Designing a nanobody against a NIPSNAP domain protein

An arginine sits on a strand of our target, a NIPSNAP domain-containing protein from Bacteroidota, beside helices rich in aromatic and other hydrophobic residues. We follow a nanobody at this site as a script mutates it round by round. All the structures and binding effects here are computed, and none has been measured.

The target: MYIVRDIFQLKFGMFKEAIAAMRKASKHNLLPSQQFTILSDFTGDAYRLVLESNYSSLAEFEHFLTHGMADPKWQEFYGEFKNYIVSSHREIMKRHDVS

The starting nanobody: QVQLVESGGGLVQAGGSLRLSCAASGSTFRIILMGWYRQAPGKERELVAAISALTGRTYYADSVKGRFTISRDNAKNTVYLQMNSLKPEDTAVYYCAAPGTDAFGLYWGQGTQVTVSS

This is the structural model for those sequences.
Amino acid sequence: MYIVRDIFQLKFGMFKEAIAAMRKASKHNLLPSQQFTILSDFTGDAYRLVLESNYSSLAEFEHFLTHGMADPKWQEFYGEFKNYIVSSHREIMKRHDVS
Amino acid sequence: QVQLVESGGGLVQAGGSLRLSCAASGSTFRIILMGWYRQAPGKERELVAAISALTGRTYYADSVKGRFTISRDNAKNTVYLQMNSLKPEDTAVYYCAAPGTDAFGLYWGQGTQVTVSS
């Protein structure tokens, strides 16, 4: 099980715009439709938006990336979304079963 | 930060071959997937081929299956596109691209021109 977190530092005052863009991307099947969560700070640094997605294998994540690469709507989404963020940081974590 | 640099483009007659290279540098040891796009004049950019660093699995657009072969040299962080049986329709700027493993979005190369004359 792999967890991919995309951590976005939003531009000040752009939270509503960033969320609206994510909703639009979801409607166009540009986000992992089965297993994703969108989070924001309850406490913490403020003005962070987190997209967390889960994959049973790296091959599944790779397939999603290939699908996005082949879809011109993804580039259109990213072209808009990048205007709302200062930076992004991606973490790819492996889940370990310890039972 | 990842940098992608393409090479190997040029002019070739129909039926000929070319080999494109894309060298990746920077924080490249965690690249999962690399691919080639092309954009002909007046057309949208299209994904031509992609290869997984993890599994070796490949993707090809239908228009190039059987003629183009993508491969990777993990030691050199380089991806190759062997283009055989070239047609005038293959004329385009070819771009290397990789999804970021450290950031959202794609890293792009500068592009290399491939021109196939009849």

Numbering runs sequentially along each chain, without an antibody scheme. Mutations are always in the binder.

Round 1 pairs F104L with G105Y in CDR3. F104 nestles among the target's D6, F8, W74, F77 and Y78, while G105 grazes W74 and Y78. Under these mutations, predicted affinity falls steeply. No reliable pose emerges. Leucine may fit the aromatic pocket poorly, or tyrosine may crowd its rim.

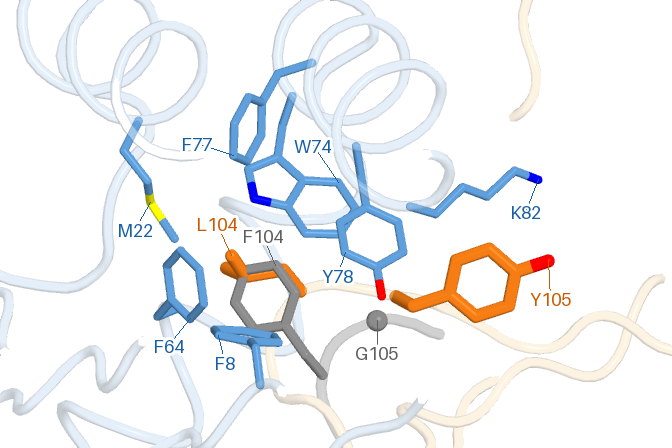
F104L and G105Y near the target's F8, W74, F77 and Y78, with old side chains gray, new ones orange and target residues blue. Each close-up shows one of several predicted models, with close polar atoms joined by dashes; some don't hold up in repeat predictions, and the text doesn't count them.

Round 2 tries A103L, at a CDR3 alanine that just brushes the target's D6, S88 and R90. The leucine form is predicted to perform far worse than the starting design. It has no convincing placement, perhaps because so large a side chain cannot fit beside the strands.

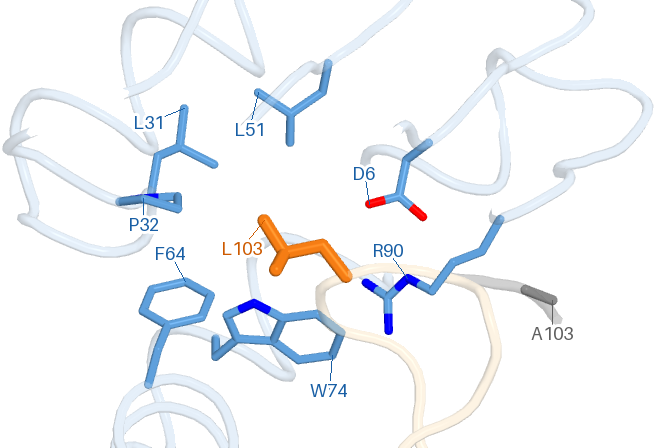
A103L laid onto the earlier pose, near the target's D6, L51, W74 and R90.

Round 3 makes G100A in CDR3, where the glycine backbone hydrogen-bonds to the target's R90. This variant's computed binding is stronger than that of the start, making it the best design so far. The hydrogen bond is unchanged, so contacts don't explain the gain, though alanine may stiffen the loop.

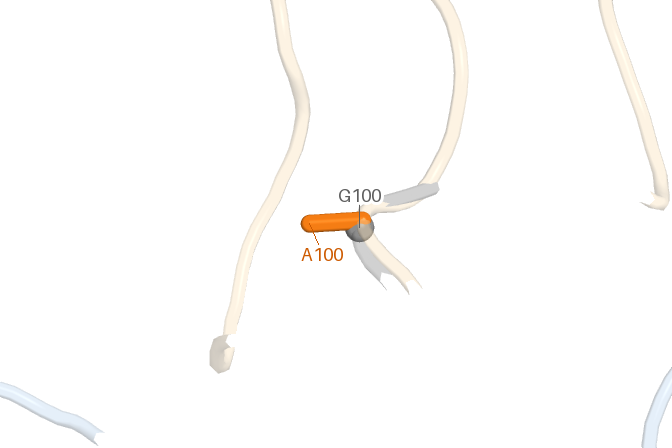
G100A, with no target residue close enough to be drawn.

Round 4 tests D102H, at a CDR3 residue bonded backbone to backbone with the target's R90. With histidine, predicted affinity drops sharply, and the pose becomes uncertain. The aspartate side chain may help shape the loop, which backbone contacts alone would not reveal.

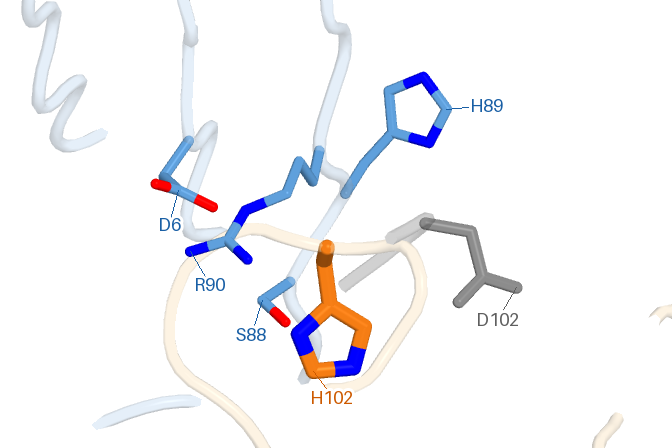
D102H laid onto the earlier pose, near the target's D6, S88, H89 and R90.

Round 5 brings L54M to CDR2, where leucine rests against the target's L58. The methionine form is predicted to perform on a par with the best design so far and is not kept. It reaches the target's E62 as well as L58, but the binder's S52 loses its packing against E62, possibly an even trade.

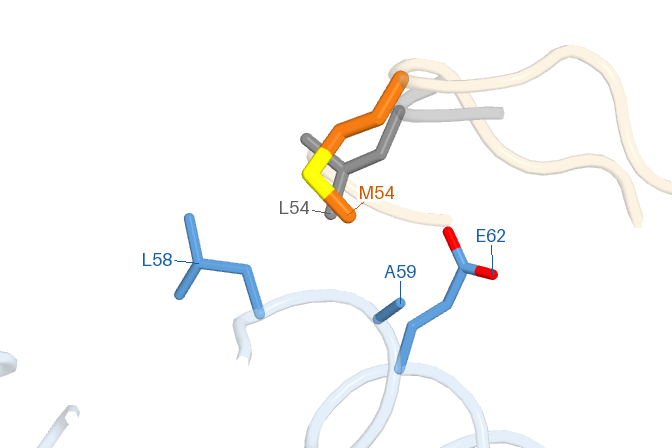
L54M beside the target's L58, A59 and E62.

Round 6 combines P99A and F104M in CDR3. P99 leans on the target's L65 and M69, and F104 occupies the aromatic pocket, its backbone bonded to Y78 and S88. Modelled binding is far stronger than that of the best design so far, and both mutations carry forward.

The pose shifts. A99 retains only L65, while M104 keeps the pocket contacts and switches its backbone bond from S88 to R90. The binder's framework residue Y37 moves its hydrogen bond from the backbone of the target's M69 to that of T66. A flexible methionine and a proline-free loop may allow better seating, but neither can be credited alone.

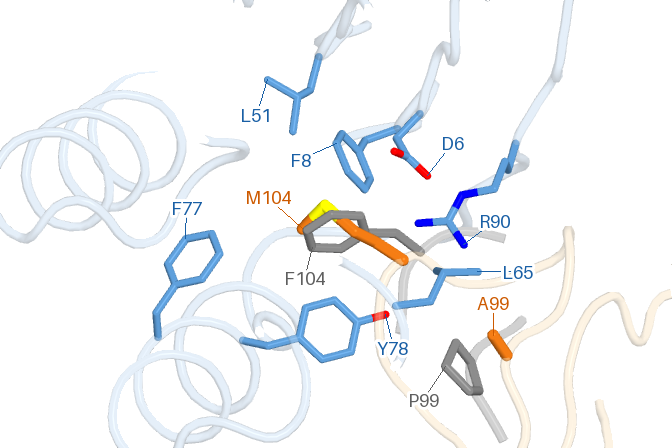
P99A and F104M with the target's F8, L65, F77, Y78 and R90.

Round 7 changes CDR2 with S52P and T55S. Both original residues hydrogen-bond to the target's E62, and T55 also touches L58. Under this pair, expected affinity moves downward. P52 still touches E62 but has no hydroxyl to donate, while S55 keeps its bond and loses L58. Either loss could be responsible.

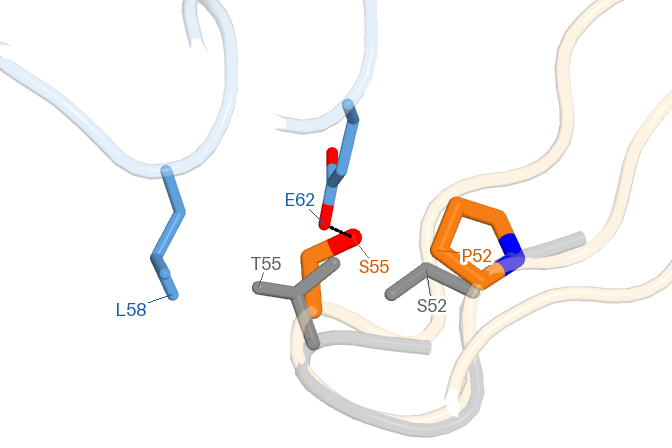
S52P and T55S beside the target's L58 and E62.

Round 8 tries R57L, at a CDR2 arginine that forms a salt bridge with the target's E62. The leucine form is predicted to perform worse than the best design so far. It makes no lasting target contact, and several other binder contacts slip. Losing the positive partner for E62 is the likely cause.

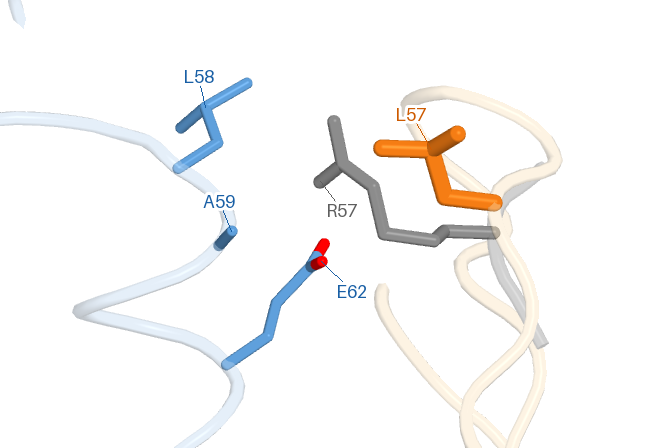
R57L near the target's L58, A59 and E62.

Round 9 tests T101Y in CDR3, where threonine now pairs its backbone with that of the target's R90. This variant's computed binding is far weaker than that of the best design so far. Tyrosine reaches the target's I92, but the backbone bond disappears and the pose shifts, returning the binder's Y37 to M69. The bulky ring probably pushes the loop off the strand.

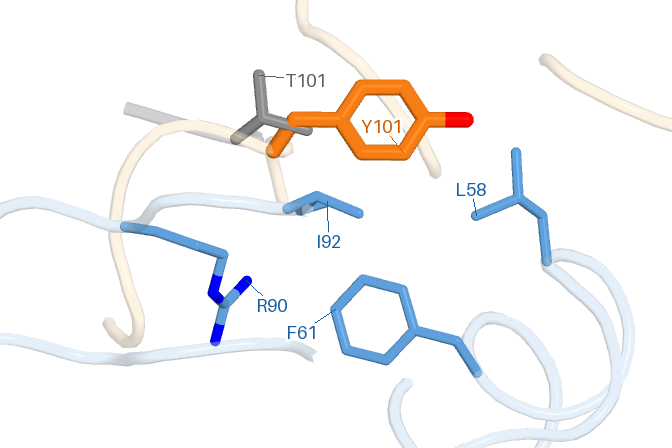
T101Y, with the old binder laid onto the new pose, near the target's F61, R90 and I92.

Round 10 joins I32F in CDR1 with G105L in CDR3. I32 lies against the target's F61, L65 and I92, and the G105 backbone bonds to Y78. Predicted affinity moves far downward. F32 keeps those neighbors and adds R90, while L105 touches Y78 without the hydrogen bond. Both replacements for G105 accompany large losses, hinting that glycine matters, though neither is tested alone.

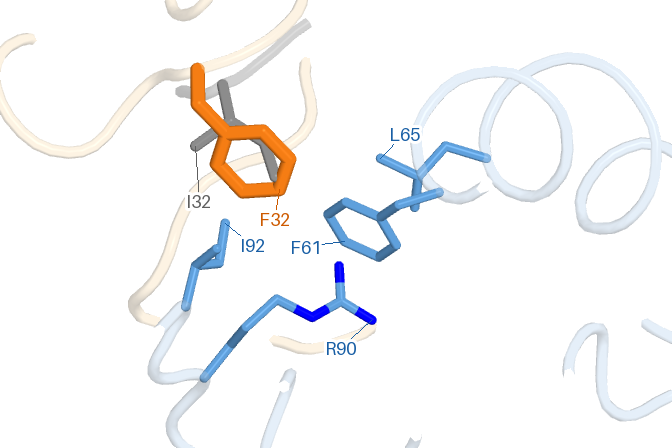
I32F among the target's F61, L65, R90 and I92.

Round 11 makes S52T in CDR2 and L106K in CDR3. S52 hydrogen-bonds to the target's E62, and L106 covers M69 and A70. This form is predicted to perform far worse than the best design so far, and it yields no dependable pose. Lysine may be unwelcome on that hydrophobic patch, or threonine's branch may crowd position 52.

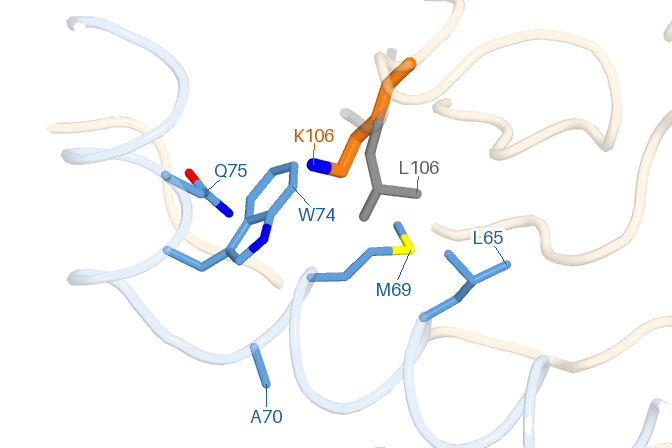
L106K near the target's L65, M69, A70 and W74.

Round 12 pairs D102E and A103V in CDR3. The D102 backbone now bonds to the target's S88, and A103 lightly touches Y78, S88 and R90. Modelled binding is weaker than that of the best design so far. Both positions keep their contacts, but the binder's I32 loses F61 and L65, and its M104 loses F81. Larger side chains may distort this stretch, consistent with rounds 2 and 4.

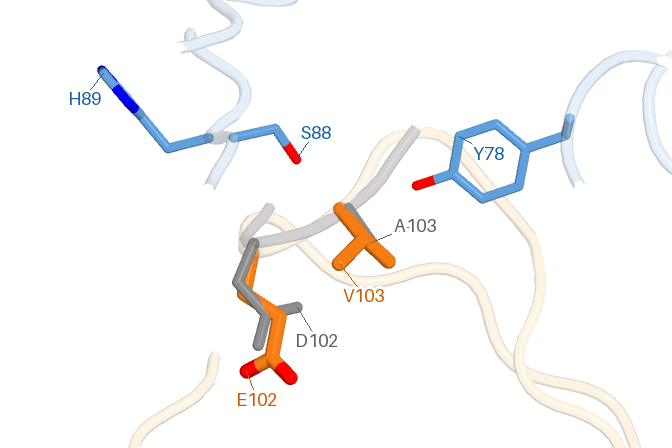
D102E and A103V beside the target's Y78, S88 and H89.

Round 13 tries A99V, at the CDR3 alanine resting on the target's L65. With valine, expected affinity declines. L65 stays in contact, but the binder's M104 loses F81 and its backbone bond to R90. The branched side chain may nudge the loop out of place.

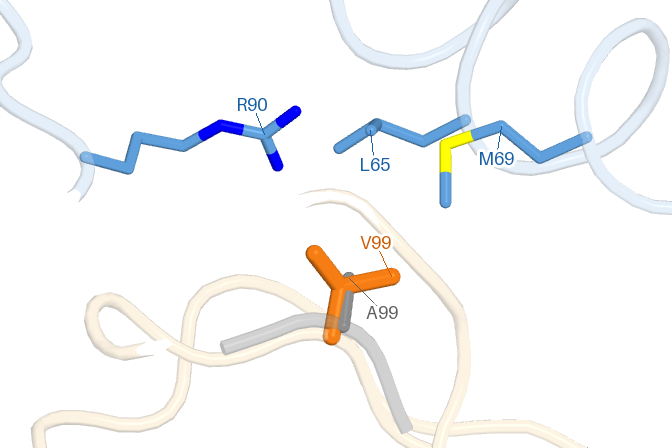
A99V near the target's L65, M69 and R90.

Round 14 makes T101S, at the CDR3 threonine whose backbone pairs with the target's R90. The serine form is predicted to perform worse than the best design so far. It keeps the bond and nestles against R90, yet the binder's I32 loses F61 and L65. With tyrosine also unfavorable, threonine may be the size that best positions the loop.

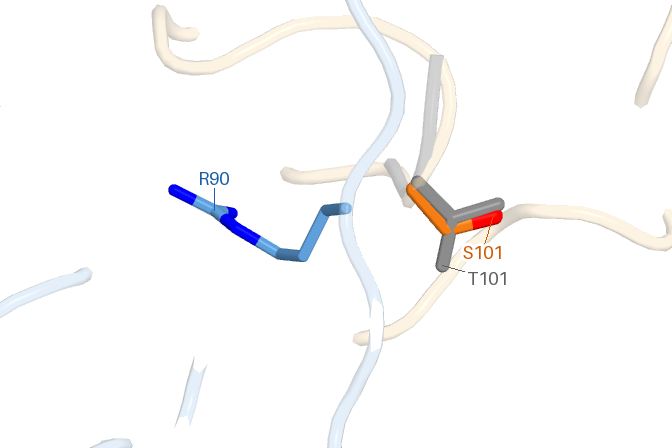
T101S beside the target's R90.

Round 15 combines I32E in CDR1 with Y59V in CDR2. I32 touches the target's F61, L65 and I92, and Y59 hydrogen-bonds to E62. Computed binding is stronger than that of the best design so far, so both are kept. E32 forms a salt bridge with R90, the binder's A100 and A103 gain backbone bonds to that arginine, and V59 has no persistent contact. The charge pair is a plausible explanation, though its effect is not isolated.

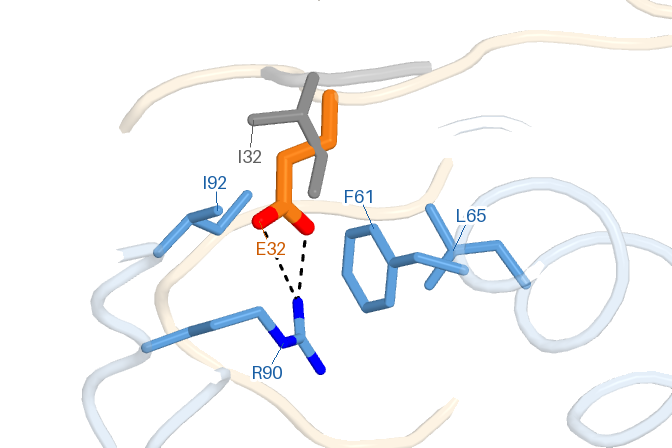
I32E among the target's F61, L65, R90 and I92.

Round 16 tests A50M, at a CDR2 alanine that only skims the target's T66. Under A50M, predicted affinity moves upward, and the mutation carries forward. Methionine lies along E62 and T66, while the binder's E32 gains contact with F61 and its T101 with R90. The longer side chain probably fills a gap against the helix.

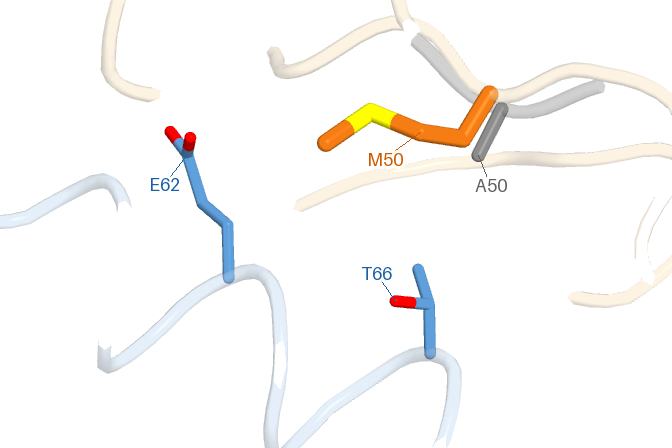
A50M beside the target's E62 and T66.

Round 17 tries L33N in CDR1, where leucine sits against the target's E62, L65 and T66. The asparagine form is predicted to perform worse than the best design so far. It keeps L65 and hydrogen-bonds to T66, but both it and the binder's M50 lose E62. The new bond apparently cannot repay the lost packing.

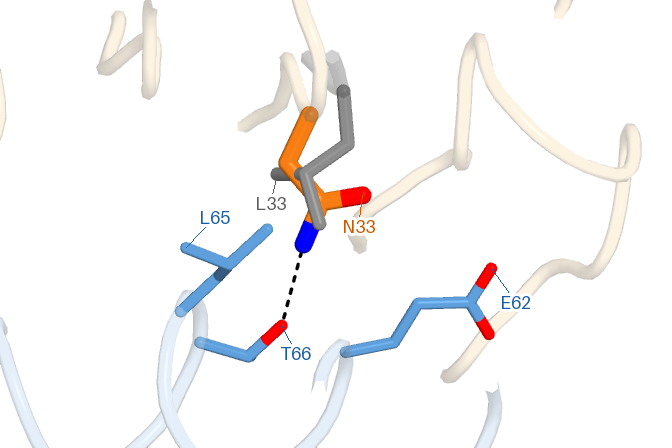
L33N beside the target's E62, L65 and T66.

The best design overall comes from round 16 and carries I32E, A50M, Y59V, P99A, G100A and F104M. It is predicted to bind far better than the start, with a confidently modelled interface.

The final sequence: QVQLVESGGGLVQAGGSLRLSCAASGSTFRIELMGWYRQAPGKERELVAMISALTGRTVYADSVKGRFTISRDNAKNTVYLQMNSLKPEDTAVYYCAAAATDAMGLYWGQGTQVTVSS

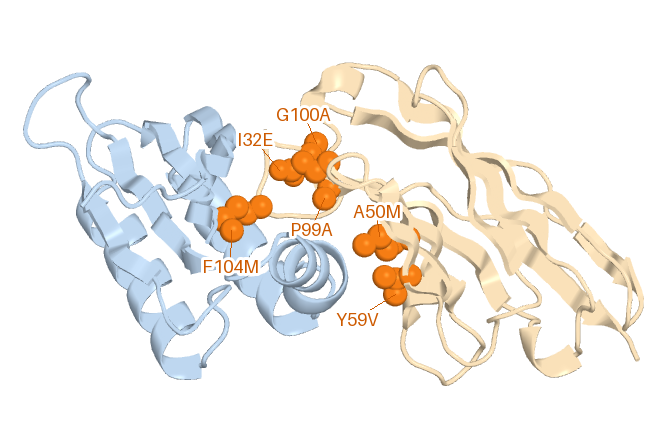
The final complex, with the target pale blue, the binder pale orange and side chains that differ from the start as orange spheres.

The predictions favor a binder that answers both of this site's prominent charges. The target's R90 takes a glutamate at binder position 32 and backbone hydrogen bonds from A100, T101 and A103. Its E62 takes an arginine at 57 and hydroxyls from S52 and T55.

They also favor hydrophobic side chains at binder positions 33, 50, 54 and 106 along the helices, and methionine at 104, alongside alanine at 99, in the pocket formed by the target's F8, L51, F64, W74 and Y78. They disfavor extra bulk from binder positions 101 to 103, valine at 99, serine at 101, asparagine at 33 and losing the charge at 57. Replacing S52, G105 or L106 also looks risky, although that evidence comes only from paired mutations.